The target is the ubiquinone biosynthesis protein UbiB from Xanthomonadales.

Target sequence: MTASTCPTDIQRLLRVNHSGEFGAIGIYQAQRLLARLTWPQGVTLVDEMLQHERGHLARFGDLLVRRGIRSCYALPLWRLGGWLLGALTGLFGRRGILLCTFSVESTVLHHLAEQRGQLAGRDEEFVALIADIEHEERAHRDHGLAYAATPNLPLRAIDALARTATKFAIRLSLRF

Starting binder sequence: DDDDLEEVSDKLLLSFAYFALEAGIPGGKSFFVAVALYIANRADKKGNDKLRDAVIDILEEALA

Computed backbone of the complex, before any changes:
Amino acid sequence: MTASTCPTDIQRLLRVNHSGEFGAIGIYQAQRLLARLTWPQGVTLVDEMLQHERGHLARFGDLLVRRGIRSCYALPLWRLGGWLLGALTGLFGRRGILLCTFSVESTVLHHLAEQRGQLAGRDEEFVALIADIEHEERAHRDHGLAYAATPNLPLRAIDALARTATKFAIRLSLRF
Amino acid sequence: DDDDLEEVSDKLLLSFAYFALEAGIPGGKSFFVAVALYIANRADKKGNDKLRDAVIDILEEALA
Repeated sequence: MTASTCPTDIQRLLRVNHSGEFGAIGIYQAQRLLARLTWPQGVTLVDEMLQHERGHLARFGDLLVRRGIRSCYALPLWRLGGWLLGALTGLFGRRGILLCTFSVESTVLHHLAEQRGQLAGRDEEFVALIADIEHEERAHRDHGLAYAATPNLPLRAIDALARTATKFAIRLSLRF
Repeated sequence: DDDDLEEVSDKLLLSFAYFALEAGIPGGKSFFVAVALYIANRADKKGNDKLRDAVIDILEEALA
């Protein structure tokens, strides 16, 4: 499938997914740095998640390049926004980091499931890529599962911020 | 409380200085070095050996 034959809606979805990986990289980079100060025992886990997201970025980026599809114009904004969220949540150590990961990855997984429905029978290469990535994203999400039911106000604020920021970034990226 | 806010502020400042380094912003390396040394020195003067040592380790790795 090439840019001349790829529907515009599929191009937008691929661009959104590629841009989202820049955001995820920003989050985990800031968290990895701050975990050295607030949760040293978790640095290796955060680094592992970061490397997985770099792999996702490369796979979506390769698909963009092979199809001649432009990347999002706002990639630096995605990375900066991710750094902001990662820095704020990383200050709270284990709980902030893992809850942020749970909230963001839950939102991303919902989005990816919707994409698979939209793409089924239309773009099996993209569907297969999404399915591979969903596997790793579920593993990331599950690290924070224990904190998802914690109702205290600071954690609820982190959850709300992470979900809202992710949803907003996805919607905005579909327009650019 | 002021000390807690100062430490939070220093950690955030370090994070954004590191972002400038990683993003390749002109002068970002010099800025990161200055921020890291500043924070390490303040931590040292306050007797916060843990923060001081962690910041120095981060600085050394970033410069390697």

All structures and outcomes described here are computed predictions, and none rests on a measured affinity.

Trial 1 introduces S15I in the binder's first helix. The starting design has no reliable placement on the target, so no contacts can be assigned to S15. The variant underperforms in silico. It also lacks a dependable pose, which leaves the result unexplained, and the starting design remains the parent sequence, the one on which further mutations are made.

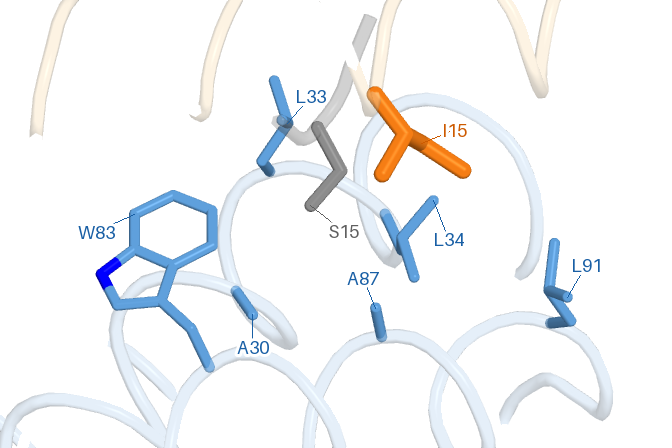
The binder's S15I mutation, with the old side chain in gray, the new one in orange, and target residues including L33, L34, W83 and A87 in blue. Here and below, any dashes link polar atoms that lie close in one sampled model; a bond that most other predictions lack is treated as absent in the text.

Trial 2 combines F19Y in the first helix with E61F in the third, again at positions with no known partners. The double mutant is predicted to bind worse than the parent sequence. It gains a hydroxyl at one site and trades a charge for an aromatic ring at the other, but it finds no settled pose, and the loss cannot be assigned to either mutation.

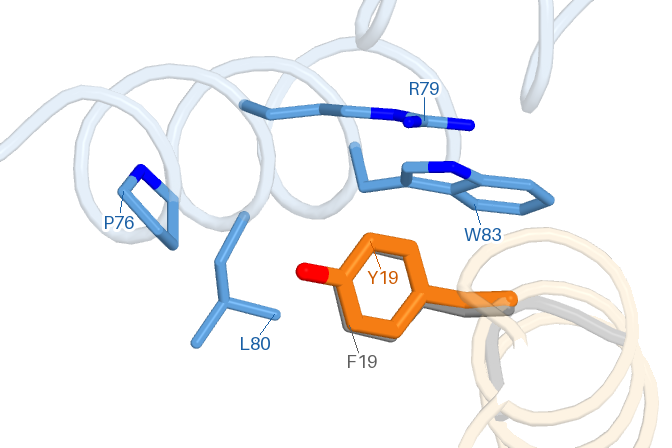
F19Y on the binder, shown with target residues P76, R79, L80 and W83.

In trial 3, K11M replaces a first-helix lysine, whose contacts are likewise undefined, with an uncharged side chain of similar reach. The result is a poorer predicted binder, and the mutation is dropped. The placement remains too uncertain to suggest a structural reason.

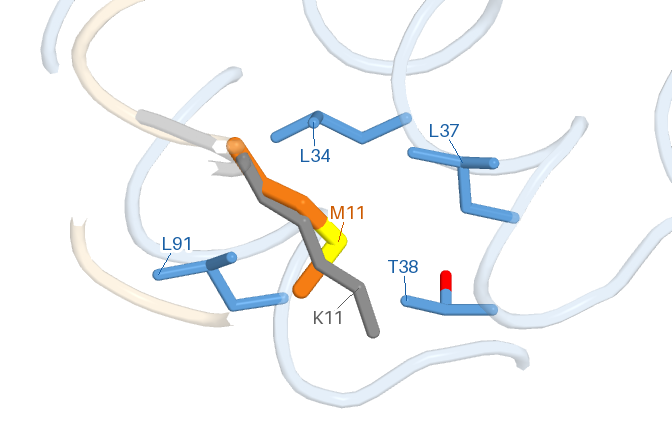
K11M on the binder, shown with target residues L34, L37, T38 and L91.

Trial 4 pairs V8R with F19Y, both in the first helix of the still unplaced starting design. This variant outperforms it in silico and becomes the parent sequence. The binder now has a defined pose, with Y19 resting against target L80 and W83 and R8 grazing target L91 and F92. A tyrosine ring plausibly suits that nonpolar patch, while arginine can lay its carbon stem on a surface and keep its charge in water. Since F19Y was also in trial 2, its partner mutation evidently matters, but neither change is isolated here.

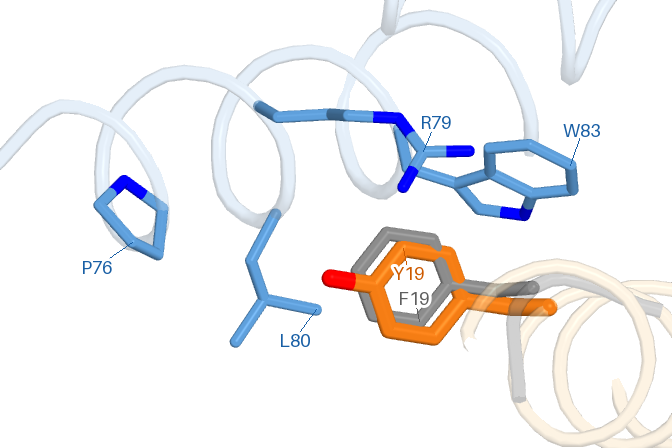
The binder's F19Y mutation beside target residues P76, R79, L80 and W83.

Trial 5 makes L5R near the start of the first helix, where the leucine has no persistent contact with the target. Predicted binding is far worse, and the defined pose is lost. Interface contacts do not account for this. One possibility is that L5 helps hold the binder's own helices together, a role that a charged residue would fill poorly.

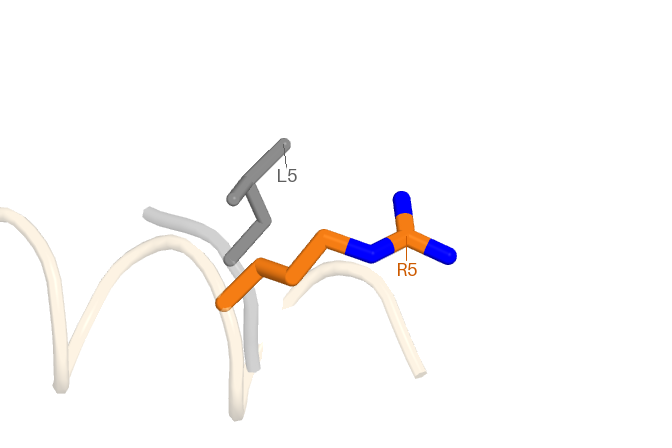
L5R, laid onto the pose of the parent sequence, with no target residue near enough to draw.

Trial 6 tests A23W at a first-helix alanine that only brushes target R79. The mutant underperforms the parent sequence in silico. It cannot be placed reliably, so the tryptophan's contacts are unknown, though its large, rigid ring may be hard to accommodate at this edge of the interface.

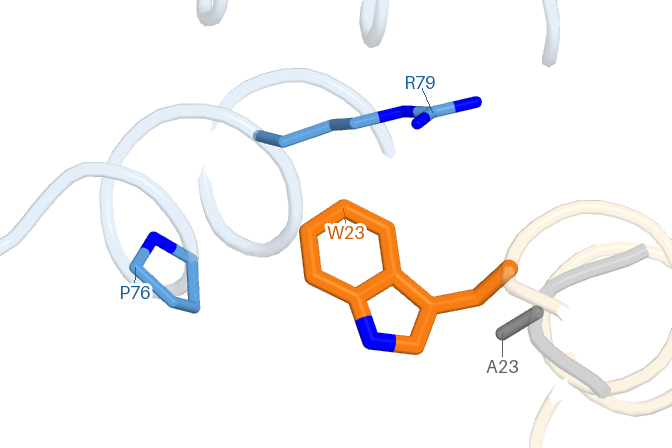
A23W on the binder, shown with target residues P76 and R79.

In trial 7, L14F enlarges a first-helix leucine that makes only glancing contact with target L33 and L37. The variant is predicted to bind better, and L14F joins V8R and F19Y in the parent sequence. F14 packs against both target leucines, probably because the broader ring fills space that leucine left open. Elsewhere, binder R8 settles onto target F92, while a hydrogen bond from binder S15 to target W83 and the packing of binder I58 on target L37 are lost. The added nonpolar contact appears to outweigh these losses.

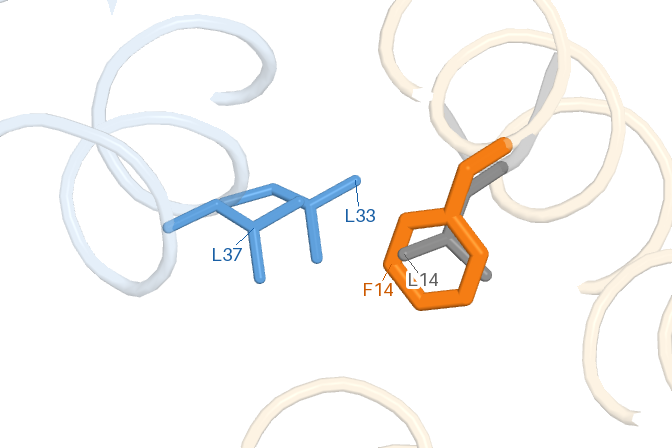
The binder's L14F mutation beside target residues L33 and L37.

Trial 8 places I25D in a binder loop, at a residue that does not consistently touch the target. This is a far poorer predicted binder, with no trustworthy pose. No direct contact explains the drop. The isoleucine may anchor the loop against the rest of the binder, where burying an aspartate would be costly.

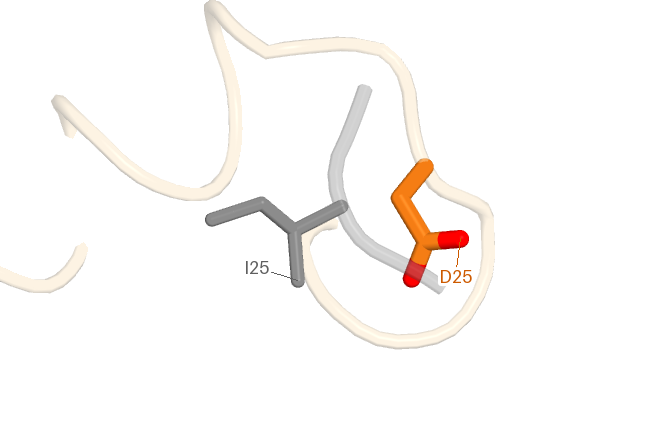
I25D, superimposed on the pose of the parent sequence, with no target residue within drawing range.

Trial 9 introduces K11R. In the parent sequence, K11 lies against target L37 and T38. Although the positive charge is conserved, the variant underperforms by a wide margin in silico and loses its defined placement. The lysine probably contributes through its carbon chain, and arginine's broad, polar guanidinium group may fit badly on this largely nonpolar patch.

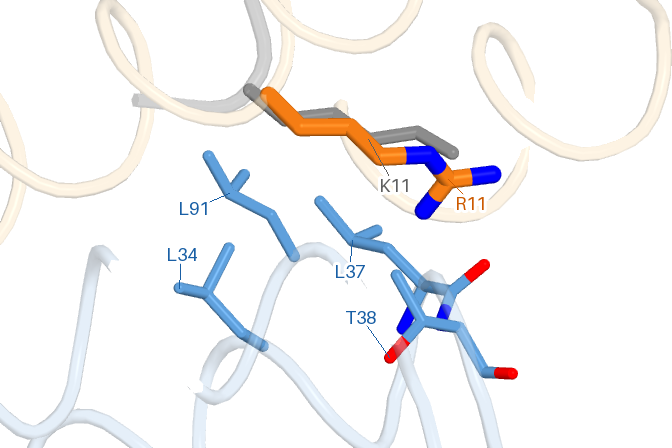
K11R, laid onto the pose of the parent sequence, with target residues L34, L37, T38 and L91.

Trial 10 makes Y18E at a first-helix tyrosine that packs against both L33 and W83 of the target. The mutant is predicted to bind far worse, and no reliable pose remains. The likely cause is twofold: a ring that bridges two helical segments of the target is removed, and a negative charge arrives beside hydrophobic side chains.

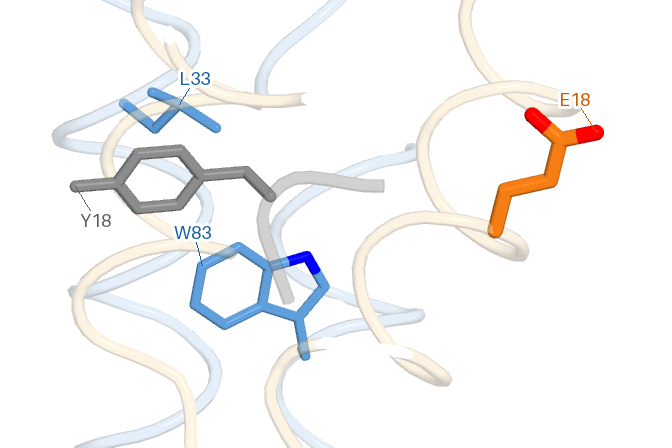
Y18E, superimposed on the pose of the parent sequence, with target residues L33 and W83.

In trial 11, R8E reverses the charge of the binder residue that rests on target F92. A poorer predicted binder results. E8 only grazes target L91, and the packing around that leucine shifts, with binder K11 gaining contact and binder L12 losing it. Glutamate has a shorter nonpolar stem than arginine, which may leave it unable to cover this hydrophobic surface while keeping its charge solvated.

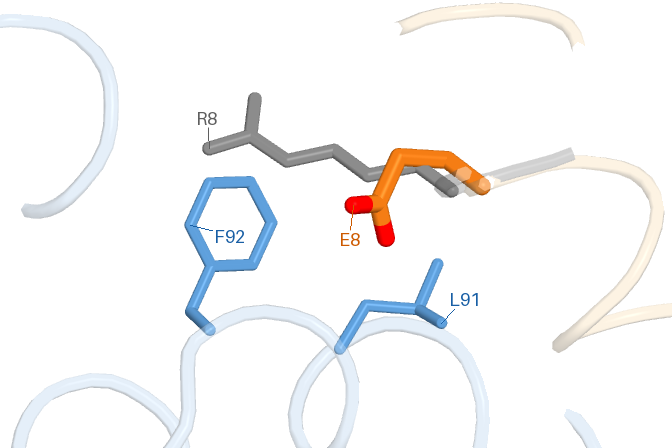
R8E on the binder, shown with target residues L91 and F92.

Trial 12 tests S15T. The serine sits against target L34, and a backbone hydrogen bond links it to target W83. With this one added methyl group, the design underperforms in silico. T15 contacts target L33, W83 and A87 in place of the serine's interactions, and binder F16 loses its contact with W83. The site seems tight enough that a branched side chain disturbs the neighboring packing, even as it touches more of the target itself.

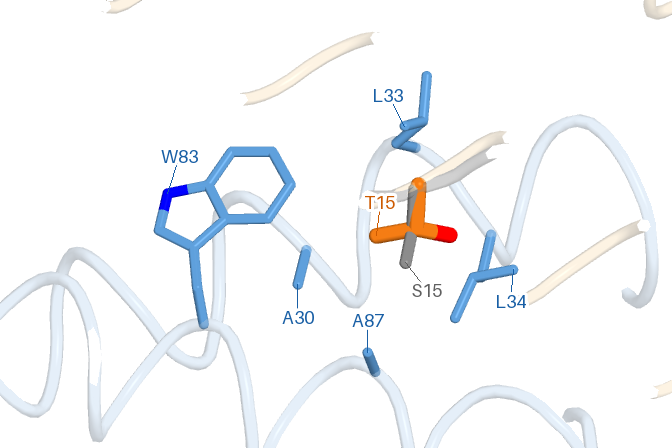
The binder's S15T mutation among target residues A30, L33, L34, W83 and A87.

Trial 13 combines R8L with L51I. In the parent sequence, R8 lies on target F92, and L51, in the third helix, lies on target L37. Predicted binding is essentially unchanged, and neither mutation is kept. L8 packs against target L91, I51 scarcely reaches L37, and binder F16 comes away from target W83 and L84. This suggests that position 8 can do without a positive charge if it supplies nonpolar contact, although a gain from one mutation could be masking a loss from the other.

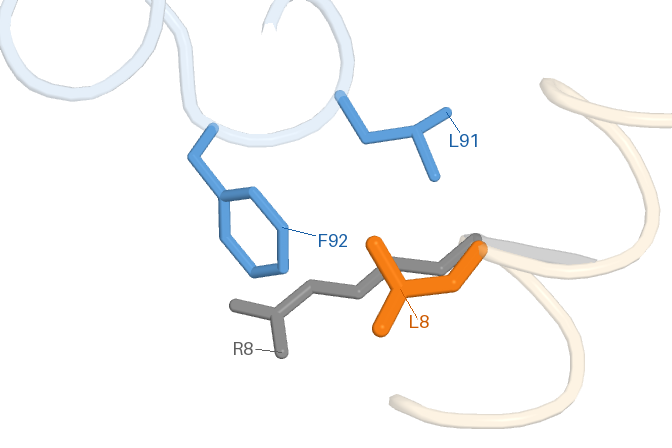
R8L on the binder, shown with target residues L91 and F92.

In trial 14, E61Y replaces the third-helix glutamate that forms a salt bridge with target R36. The variant is a much poorer predicted binder and has no dependable placement. Tyrosine cannot supply the negative charge, so the result points to the ion pair as an important restraint on the third helix. The outcome of trial 2, which also put an aromatic ring here, is compatible with that reading, though it involved a second mutation and an unplaced design.

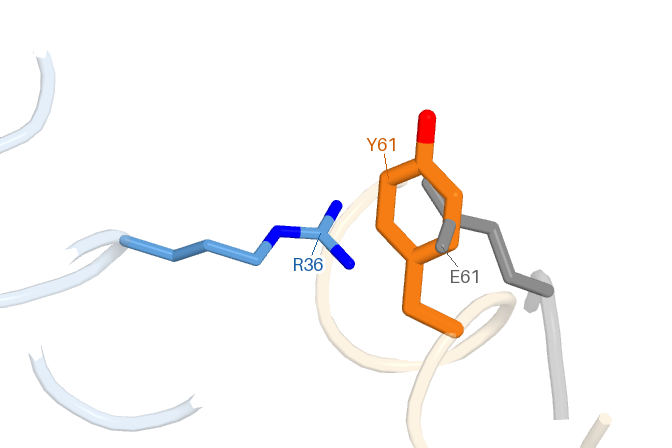
E61Y, laid onto the pose of the parent sequence, with target residue R36.

Trial 15 pairs R8E with L51A, altering binder residues that pack against target F92 and L37, respectively. The pair underperforms severely in silico, and the pose becomes uncertain. R8E alone was less damaging on the same parent sequence in trial 11, so L51A appears to add to the harm. Alanine is probably too short to cover L37 and may also leave a gap within the binder, whereas the isoleucine of trial 13 preserved the bulk.

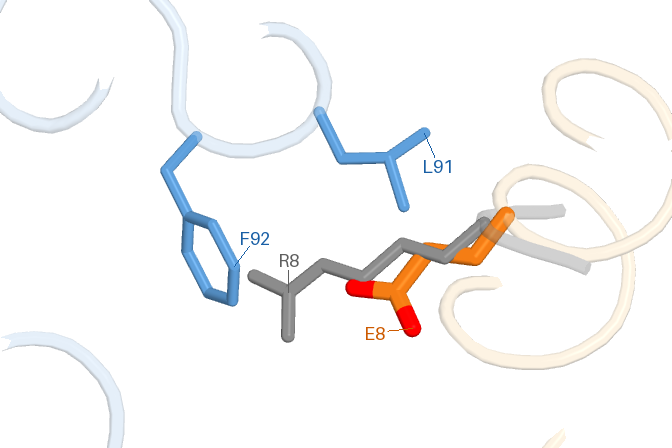
The binder's R8E mutation beside target residues L91 and F92.

Trial 16 makes K11M, this time in a parent sequence where the lysine packs against target L37 and T38. The mutant is predicted to bind better, and K11M is carried forward. M11 keeps both contacts and adds target L91, which binder R8 now packs against as well. Methionine plausibly retains the slender, flexible shape of lysine without the cost of a charge among leucines. The same mutation underperformed in trial 3, so its value seems to depend on the interface formed once V8R, F19Y and L14F are present.

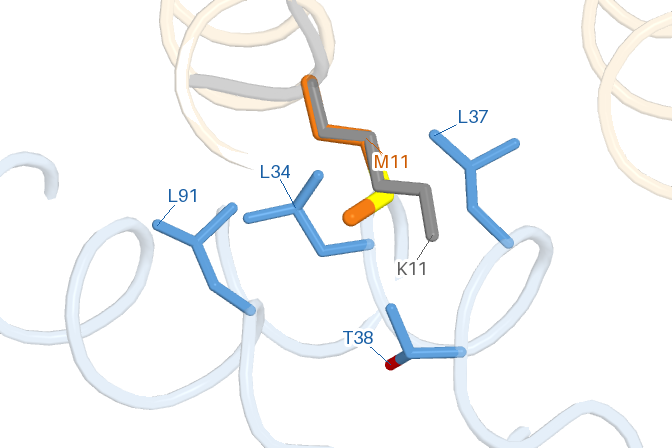
The binder's K11M mutation among target residues L34, L37, T38 and L91.

Trial 17 introduces A36S in the binder's second helix, where the alanine has no lasting contact with the target. The variant performs on a par with the parent sequence in silico and is not adopted. The serine does not engage the target either, and so small a change away from the interface appears to be tolerated.

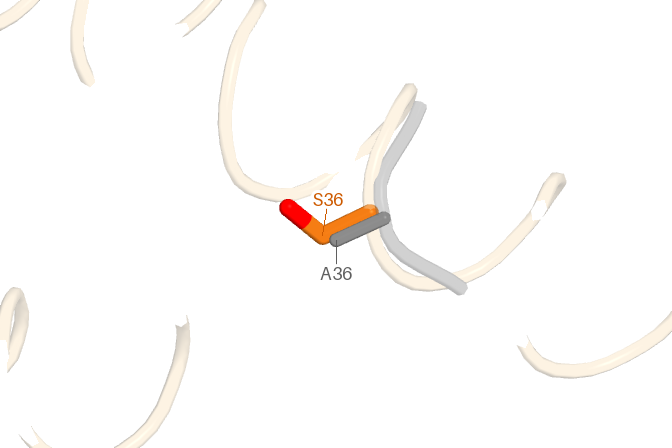
A36S on the binder, with no target residue close enough to show.

Trial 18 tests S9R at a first-helix serine with no regular partner on the target. Predicted binding stays about the same, and the parent sequence is retained. Despite its length, R9 makes no stable contact, probably because this position points away from the binding face used by its neighbor R8.

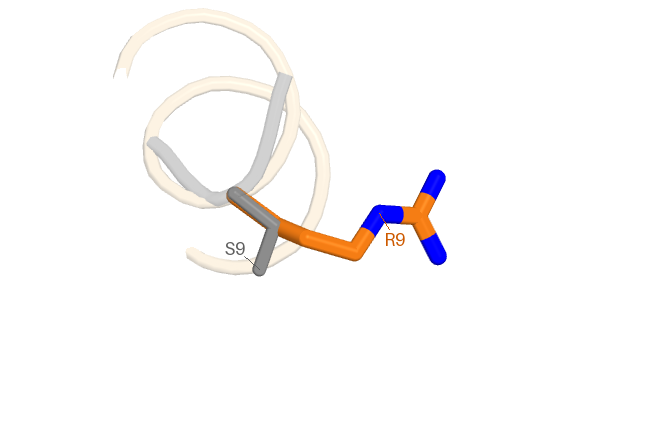
S9R on the binder, with no target residue near enough to draw.

Trial 19 combines S9R with A23Q, at two positions that make no consistent target contact in the current parent sequence. The design is neither a better nor a poorer predicted binder, and both mutations are set aside. R9 again stays clear, while Q23 lightly touches target R79, apparently too little to matter. A flexible glutamine may be easier to accommodate here than the tryptophan of trial 6.

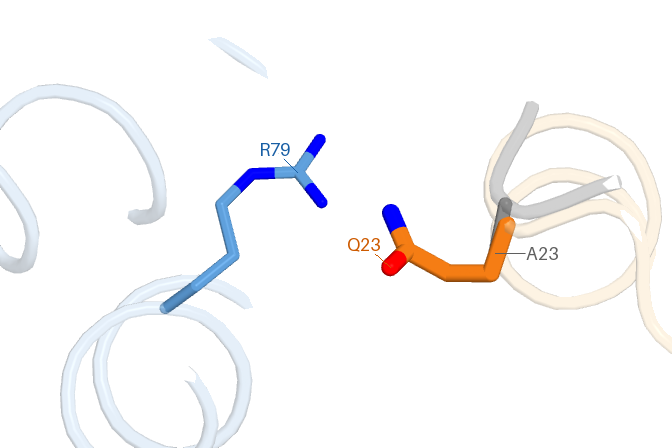
A23Q on the binder, shown with target residue R79.

The best design overall is the one from trial 16, which carries V8R, K11M, L14F and F19Y. It is predicted to bind far better than the starting design, and its interface is modelled with confidence.

Final binder sequence: DDDDLEERSDMLLFSFAYYALEAGIPGGKSFFVAVALYIANRADKKGNDKLRDAVIDILEEALA

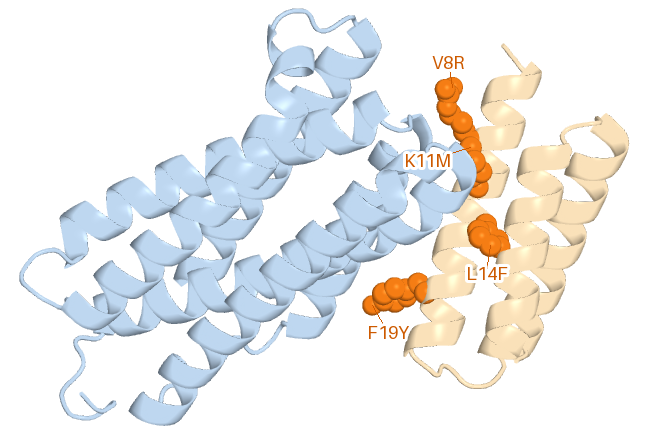
The whole final complex, with the target in pale blue, the binder in pale orange, and the side chains that differ from the starting design as orange spheres.

The predictions favor a binder that covers this target's hydrophobic helical surface with one largely nonpolar helix face. Aromatic residues carry much of the interface: binder F14 lies on target L33 and L37, F16 on W83 and L84, Y18 on L33 and W83, and Y19 on R79, L80 and W83. Position 11 does best with a flexible, uncharged methionine that reaches target L37, T38 and L91, while binder L12 covers target A87 and L88. Position 15 favors a small, unbranched serine, and position 8 a side chain with enough nonpolar length to rest on target L91 or F92. From the third helix, binder L51 meets target L37, I58 meets target L33 and R36, and an acidic residue at position 61 pairs with R36. The roles of L12, F16 and I58 rest on modelled contacts alone, since none was mutated.

The predictions disfavor glutamate at binder positions 8 and 18, arginine at 11, branched side chains at 15, tryptophan at 23, an aromatic ring in place of E61, and probably a truncated side chain at 51. They also favor keeping L5 and I25 hydrophobic, as a charge at either site is very costly in silico even though neither steadily touches the target. The mutations tried at positions 9 and 36 make little predicted difference.